The target is a DUF4440 domain-containing protein from a Rhodospirillaceae bacterium.

Target sequence: MSERDAVLFCNDAFYAAFAGRDVDAMESLWAKVDDVSVIHPGWEPLFGRDAVIESWVGILSNENSPAIECRAARAVVRGESATVVCFEEIEGNFLVATNLFVKQDGAWRMTHHQAAPTSGRPSPEDQDQPPSIN

Starting nanobody, numbered sequentially along the chain: QVQLQESGGGLVQAGGSLRLSCAASGSTSGIIFMTWYRQAPGKQREWVATMLFDGATQYASSVEGRFTLSRDNAKNTVYLQMNSLKPEDTAVYYCNLFQGLAQYWGQGTQVTVSS

Folding the sequences together gives this model.
Amino acid sequence: MSERDAVLFCNDAFYAAFAGRDVDAMESLWAKVDDVSVIHPGWEPLFGRDAVIESWVGILSNENSPAIECRAARAVVRGESATVVCFEEIEGNFLVATNLFVKQDGAWRMTHHQAAPTSGRPSPEDQDQPPSIN
Amino acid sequence: QVQLQESGGGLVQAGGSLRLSCAASGSTSGIIFMTWYRQAPGKQREWVATMLFDGATQYASSVEGRFTLSRDNAKNTVYLQMNSLKPEDTAVYYCNLFQGLAQYWGQGTQVTVSS
């Protein structure tokens, strides 16, 4: 498995944790360091592992939060850092997301998530195949 | 907390026009999408049109050129002007709003287009 495939697998695990409202899985995906951050759509930036995890607990437990589907993920690996850019579809609306990862003890862990509304949408040709994990 | 109130639905002959309104009340900071969906009996809910926080608009291909979004920021209201209506536009139209990642729904307004 290439490092790119490993990063894409971790990116898909992040969206699976979101879909399953799985707080424990979400917490496990984030790097165990304090210099992590998140920018949720419409929010001010949050810095620090406690603030990031608390935000996910709130979002995943909120009955008003949407179902989100990751589309057209593209990974770039540079040593032990990686960037994934993808679209997030919410029933016809799209966010564009940037997910940053570092390799920590042989596993890729998330260090940053940022999503913002976009008028763009993935093309049919850019449709990345879903990971084999369903 | 945001509440949404739709209005403007009704019965109209094919080729006619209607204007739907969606008024938002409560705290409206942090809105990223205001969206119209529609659902015909026995069909899945269909995305129709979205206004993004910066005023940009997008439309489903089935309504582009016939439907137009506009807004009145002083009233926190988004309008859907529906022209050249067709029987296939018959549906319950729902207003939806995202404040961050929290979504809110209106109750829906019926639009019926007779041939």

Nothing here is measured: the structures are computed, and each mutation's effect is inferred from the predicted interface.

## Step 1: Positions 53 and 103

What happens with methionine in place of the nanobody's Phe53, in CDR2, and lysine in place of Gln103, in CDR3? The pair is predicted to bind worse, so the starting sequence remains the working design.

Lys103 keeps the backbone hydrogen bond to the target's Asn64, leans on Pro66 and forms a salt bridge with Glu91. Met53, however, loses the phenylalanine's contact with the target's Pro117. An attractive new charge pair does not guarantee a better interface.

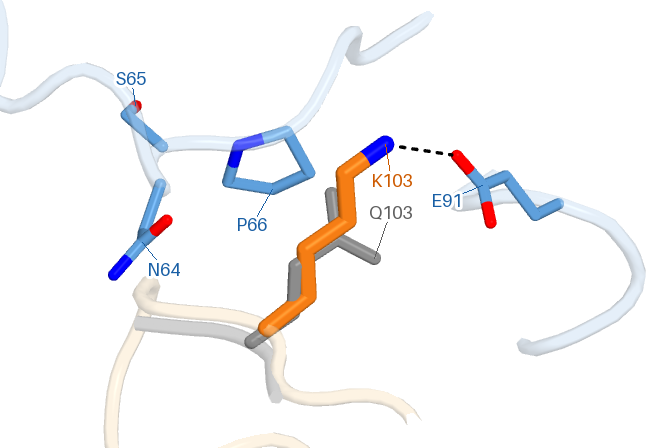
Lysine in place of Gln103 near Asn64, Pro66 and Glu91, with the old side chain gray, the new one orange and target residues blue. These views use one predicted model apiece and draw its polar contacts as dashes; only those that persist from model to model count as bonds in the text.

## Step 2: Positions 33, 52 and 101

How about histidine in place of Phe33 in CDR1, valine in place of Leu52 in CDR2 and isoleucine in place of Leu101 in CDR3? This scores far below the working design.

The complex can no longer be modelled reliably. All three original side chains lay against the target: Phe33 on Asn93, Leu95 and Pro117, Leu52 along Pro117 to Ser119, and Leu101 on Pro41, Ile59 and Pro66. Disturbing them together may be too much.

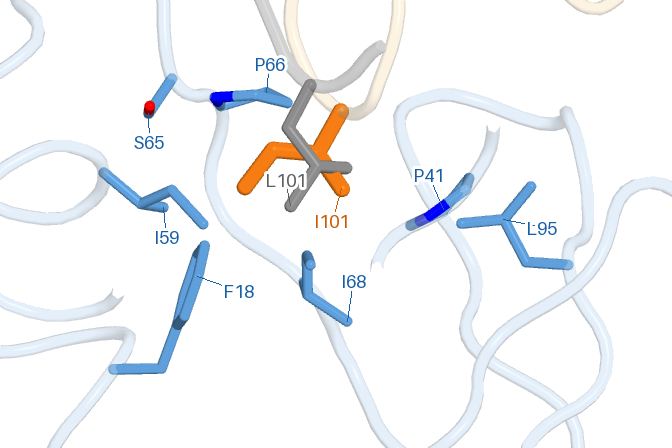
Isoleucine in place of Leu101, with the target's Pro41, Ile59 and Pro66.

## Step 3: Positions 52 and 104

What does phenylalanine in place of Leu52 do, alongside leucine in place of Tyr104 in CDR3? It is predicted to diminish binding sharply.

Phe52 touches the same target residues as the leucine, and position 104 gives up only a glancing contact with the target's Asn64. The contacts don't explain so large a drop.

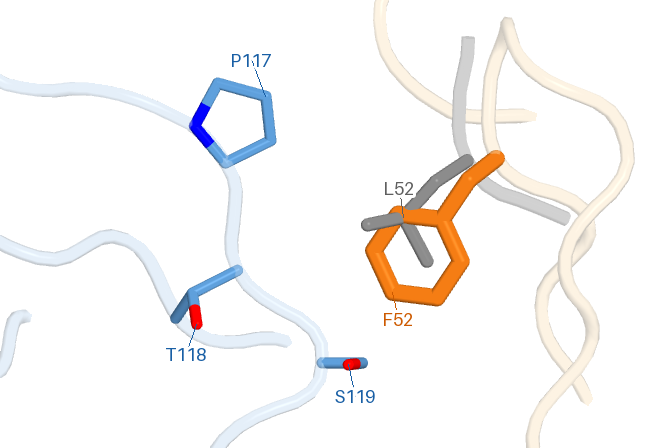
Phenylalanine in place of Leu52, beside the target's Pro117, Thr118 and Ser119.

## Step 4: Positions 33 and 103

And glutamine in place of Phe33, with threonine in place of Gln103? The predicted binding is much worse.

Thr103 preserves the backbone bond to the target's Asn64 and adds contact with Pro66. Gln33 only grazes the target's Asn93 and Pro117 and leaves Leu95, while neighboring contacts rearrange. The likelier culprit is the loss of a broad ring from this partly nonpolar patch.

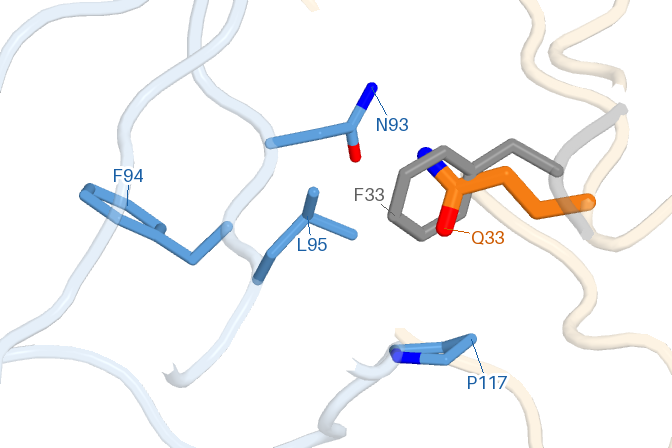
Glutamine in place of Phe33, with the target's Asn93, Leu95 and Pro117.

## Step 5: Positions 33, 35 and 98

What comes of tyrosine in place of Phe33, alanine in place of Thr35 in CDR1 and tryptophan in place of Phe98 in CDR3? The combination is predicted to be very harmful.

No dependable arrangement of the complex emerges. Alanine cannot make Thr35's hydrogen bond to the target's Asn93, and tryptophan may crowd the spot where Phe98 met the target's Pro66 and Ile90, but the effects cannot be separated.

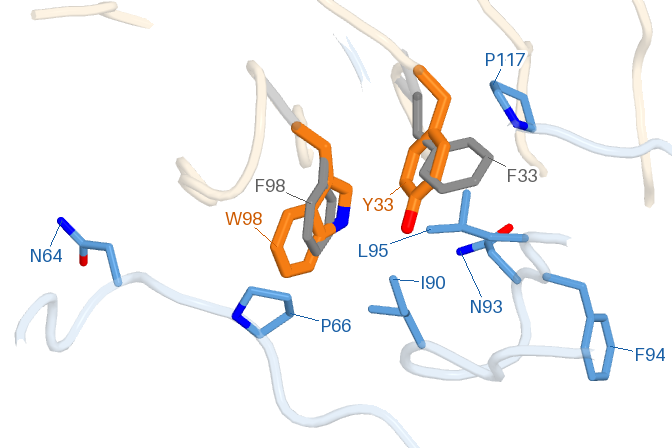
Tyrosine in place of Phe33 and tryptophan in place of Phe98, with the target's Pro66, Ile90, Asn93 and Leu95.

## Step 6: Positions 35, 52 and 101

How does the nanobody fare with serine in place of Thr35, valine in place of Leu52 and phenylalanine in place of Leu101? The set is predicted to be harmless but no real help, and is not kept.

Serine's hydroxyl still bonds to the target's Asn93. Phe101 retains the leucine's partners and also reaches the target's Phe18, His40 and Ile68, while the shorter Val52 loses steady contact. A gain and a loss may be cancelling.

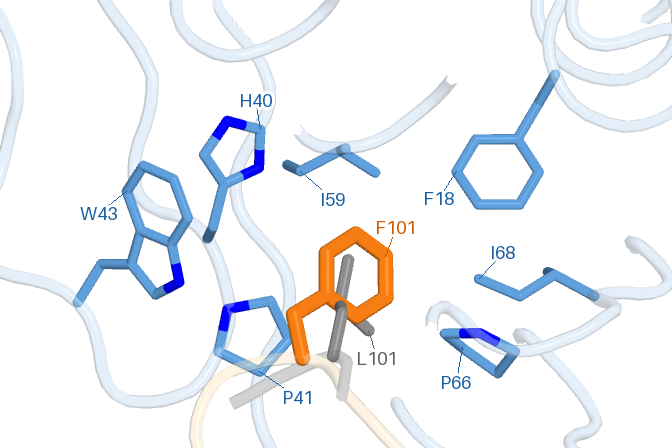
Phenylalanine in place of Leu101, among the target's Phe18, His40, Pro41, Ile59, Pro66 and Ile68.

## Step 7: Positions 50, 52 and 102

What about histidine in place of Thr50 in CDR2, glutamine in place of Leu52 and threonine in place of Ala102 in CDR3? This variant scores far below the working design.

Its placement on the target is too uncertain to read. Ala102 had only brushed the target, whereas Thr50 hydrogen-bonded to the target's Asn93 and Leu52 covered Pro117, so the CDR2 mutations are the more natural suspects.

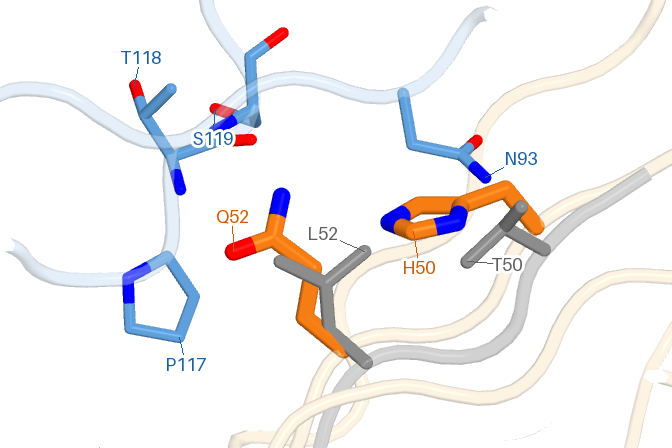
Histidine in place of Thr50 and glutamine in place of Leu52, with the target's Asn93 and Pro117 to Ser119.

## Step 8: Positions 53 and 98

What follows from isoleucine in place of Phe53 and glycine in place of Phe98? Predicted binding falls steeply.

Again there is no trustworthy model of the complex. Glycine removes the whole side chain that rested on the target's Pro66 and Ile90, and may also loosen CDR3. Position 53 loses the ring that met the target's Pro117.

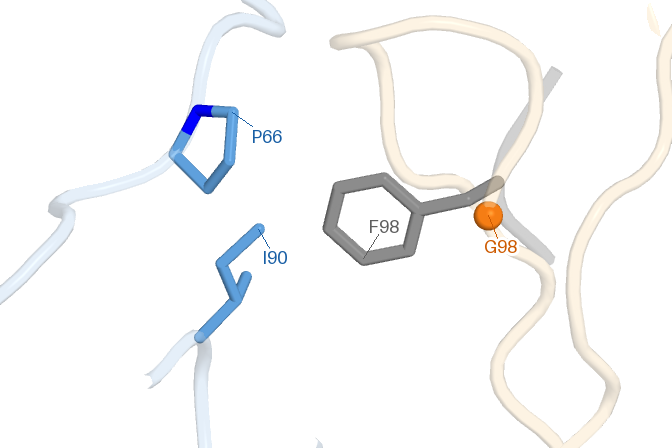
Glycine in place of Phe98, with the target's Pro66 and Ile90.

## Step 9: Positions 30 and 53

What if isoleucine in place of Phe53 comes with asparagine in place of Gly30, in CDR1? The pair is predicted to boost binding and enters the working design.

Gly30 had no steady contact, but Asn30 rests against the target's Gly42 and hydrogen-bonds to its backbone, a plausible source of the gain. Ile53 lets go of the target's Pro117. That contact is evidently dispensable here, which points to Gly98 as the main problem in step 8.

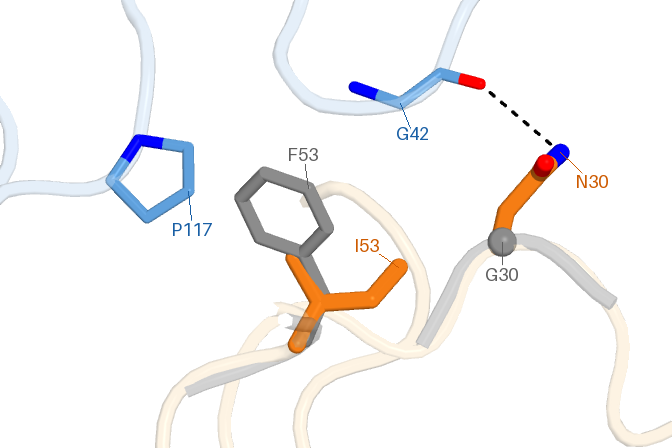
Asparagine in place of Gly30 and isoleucine in place of Phe53, with the target's Gly42 and Pro117.

## Step 10: Position 33

What does tyrosine in place of Phe33 do by itself? It is predicted to bind worse than the working design.

The ring keeps its contacts with the target's Asn93, Leu95 and Pro117, and Tyr33 adds a hydrogen bond to the backbone of Phe94. The contacts alone don't account for the drop. Perhaps that bond fails to repay the cost of stripping water from the hydroxyl.

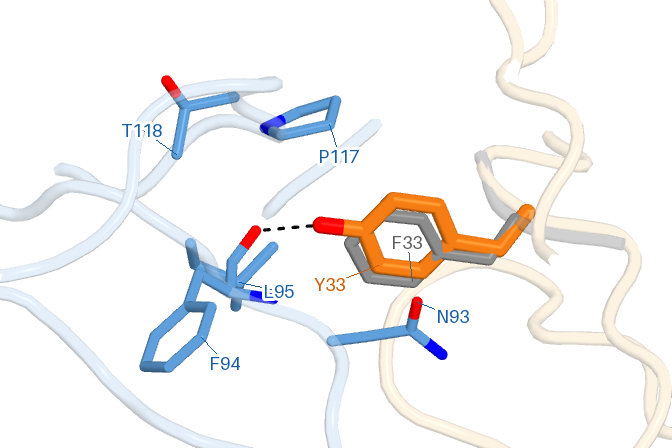
Tyrosine in place of Phe33, beside the target's Asn93, Phe94, Leu95 and Pro117.

## Step 11: Position 50

How does leucine in place of Thr50 compare? It is predicted to be harmful.

Leucine still touches the target's Asn93 but cannot hydrogen-bond to it. The nanobody's framework Trp47 picks up a bond to that asparagine, while Leu52 slips off the target's Pro117. A small polar side chain seems to suit position 50 better.

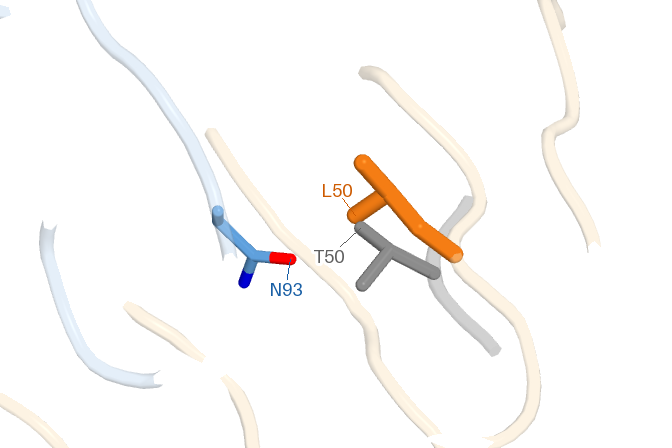
Leucine in place of Thr50, next to the target's Asn93.

## Step 12: Position 33

And tryptophan in place of Phe33? This mutation is predicted to be helpful and joins the working design.

The larger ring system keeps the target's Asn93, Leu95 and Pro117 and extends to Ile90 and Phe94. Trp47 also bonds to the target's Asn93, though Leu52 loses Pro117 and Thr118. With nothing else mutated, the credit belongs to tryptophan, probably because it covers more nonpolar surface.

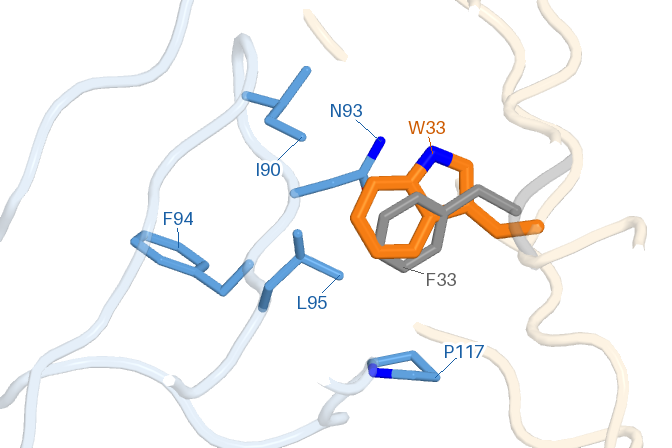
Tryptophan in place of Phe33, with the target's Ile90, Asn93, Phe94, Leu95 and Pro117.

## Step 13: Positions 58, 100 and 101

What is the effect of asparagine in place of Gln58 in CDR2, with histidine in place of Gly100 and methionine in place of Leu101 in CDR3? Together they are predicted to bind better, and all three are carried forward.

Asn58 keeps the hydrogen bond to the backbone of the target's Ser119. His100 settles against the target's Trp43, which glycine only skimmed. Flexible Met101 holds the target's Pro41 and Ile59 and trades His40 for Phe18 and Pro66. Leu52 also recovers its lost contacts. Fuller CDR3 packing may explain the gain, but no mutation is isolated.

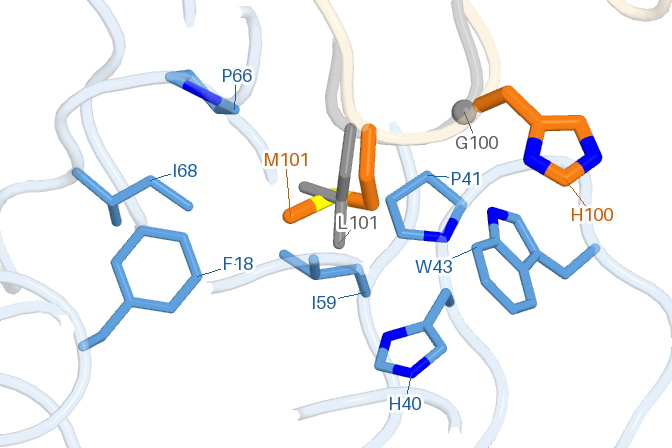
Histidine in place of Gly100 and methionine in place of Leu101, with the target's Phe18, Pro41, Trp43, Ile59 and Pro66.

## Step 14: Positions 58 and 98

What about alanine in place of Asn58 and tyrosine in place of Phe98? The result scores below the working design.

Alanine forfeits the hydrogen bond to the target's Ser119. Tyr98 keeps the target's Pro66, Ile90 and Leu95 but brings a hydroxyl into nonpolar surroundings, and Met101 loses Pro66. Either mutation could be responsible.

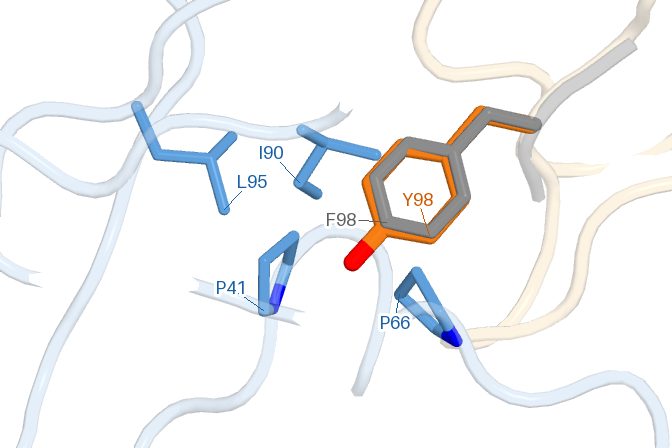
Tyrosine in place of Phe98, among the target's Pro66, Ile90 and Leu95.

## Step 15: Positions 33 and 52

What happens with tyrosine in place of Trp33 and glutamine in place of Leu52? The pair is predicted to diminish binding.

Of tryptophan's target partners, Tyr33 retains only Asn93. Gln52 swaps packing against the target's Pro117 and Thr118 for a hydrogen bond to the Thr118 backbone, and Asn30 loses its bond to the target's Gly42. The lost nonpolar contact probably outweighs the polar gains.

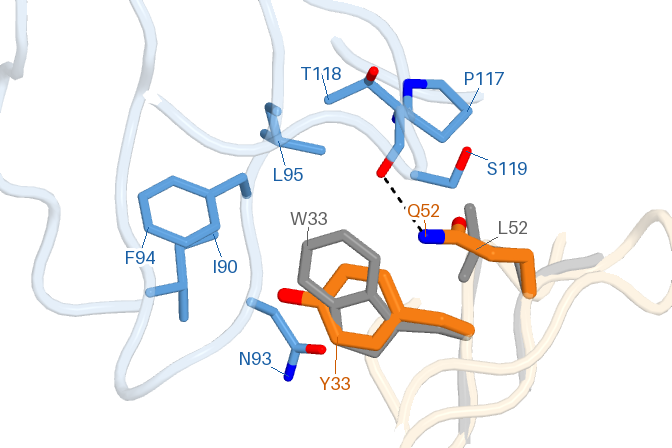
Tyrosine in place of Trp33 and glutamine in place of Leu52, with the target's Asn93, Leu95, Pro117 and Thr118.

## Step 16: Positions 33 and 50

How do serine in place of Trp33 and proline in place of Thr50 fare? They are predicted to be very harmful.

Both new residues make only faint contact with the target's Asn93. Tryptophan's broad coverage and threonine's hydrogen bond vanish together, and Asn30, Leu52 and Asn58 lose contacts too, suggesting that the mutated positions supported their neighbors.

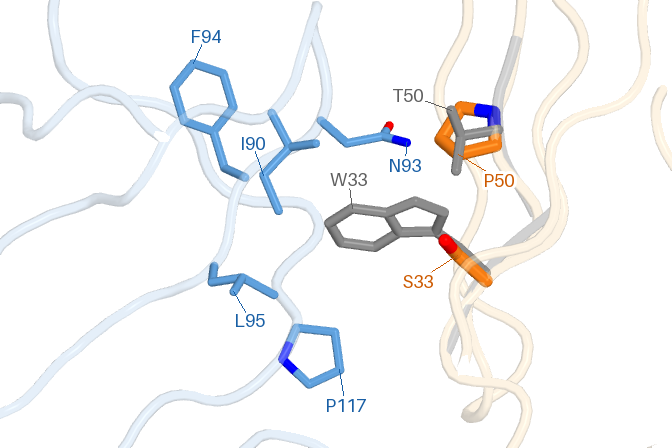
Serine in place of Trp33 and proline in place of Thr50, with the target's Ile90, Asn93, Leu95 and Pro117.

## Step 17: Positions 52, 56 and 58

What of isoleucine in place of Leu52, threonine in place of Ala56 and glutamine in place of Asn58, all in CDR2? Predicted binding is about the same, and the working design stands.

Ile52 stays on the target's Pro117, exchanging Thr118 for Ser119. Thr56 just brushes that serine, as alanine did, and Gln58 makes the same backbone bond as asparagine. The chemistry changes little, which fits the outcome.

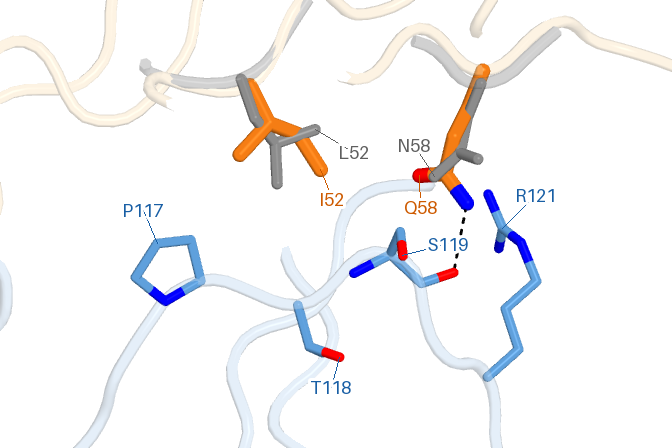
Isoleucine in place of Leu52 and glutamine in place of Asn58, along the target's Pro117 to Ser119.

## Step 18: Position 101

What does aspartate in place of Met101 do? It is predicted to bind far worse.

Asp101 still touches the target's Pro41 and Ile59 but no longer reaches Phe18 or Pro66, and Asn30's bond to the target's Gly42 disappears. A short, charged side chain probably pays heavily for leaving water to sit among these nonpolar residues.

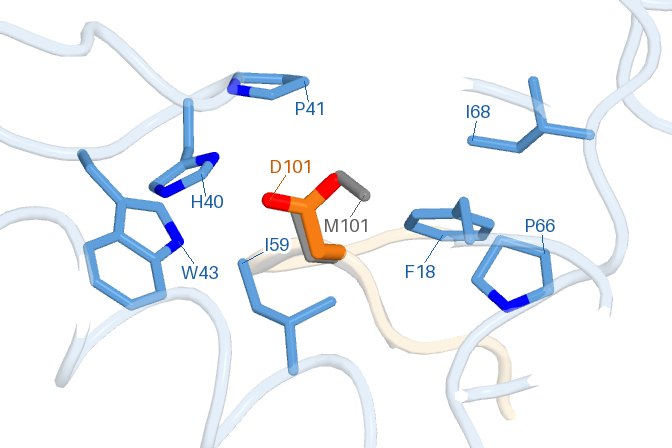
Aspartate in place of Met101, with the target's Phe18, Pro41, Ile59 and Pro66.

## What the target wants

The best design is the one from step 13, with Asn30, Trp33, Ile53, Asn58, His100 and Met101. It scores far above the start, and its interface is predicted with confidence.

Final sequence: QVQLQESGGGLVQAGGSLRLSCAASGSTSNIIWMTWYRQAPGKQREWVATMLIDGATNYASSVEGRFTLSRDNAKNTVYLQMNSLKPEDTAVYYCNLFQHMAQYWGQGTQVTVSS

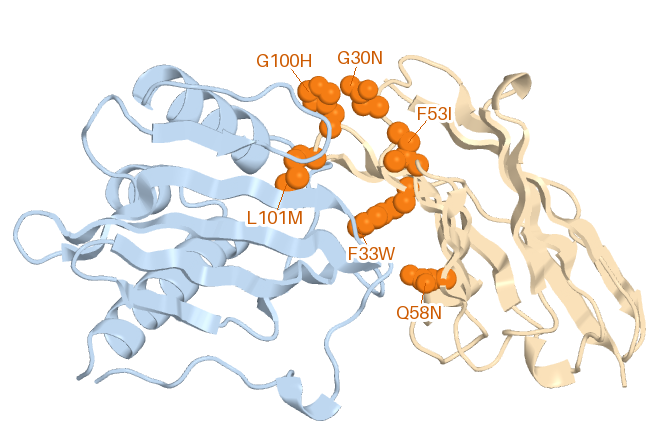
The whole final complex, with the target pale blue, the nanobody pale orange and the side chains that differ from the start as orange spheres.

The predictions favor large, mostly nonpolar side chains at three nanobody positions. Tryptophan at 33 spreads over the target's Ile90, Asn93, Phe94, Leu95 and Pro117. Phenylalanine at 98 meets the target's Pro66, Ile90 and Leu95, and methionine at 101 lies among Phe18, Pro41, Ile59 and Pro66. Nearby, leucine or isoleucine at 52 covers the target's Pro117, and His100 rests on its Trp43.

Around this core, the models favor modest polar groups: hydroxyls at 35 and 50 for the target's Asn93, asparagine at 30 for the Gly42 backbone, and either amide at 58 for the Ser119 backbone. The framework's Tyr37 and Arg45 engage the target's Glu91, though neither was varied.

The predictions argue against tyrosine or smaller polar residues at 33, aspartate at 101, removing the ring at 98 and giving up the hydroxyl at 50. They also caution against trading nonpolar packing for an extra hydrogen bond or salt bridge.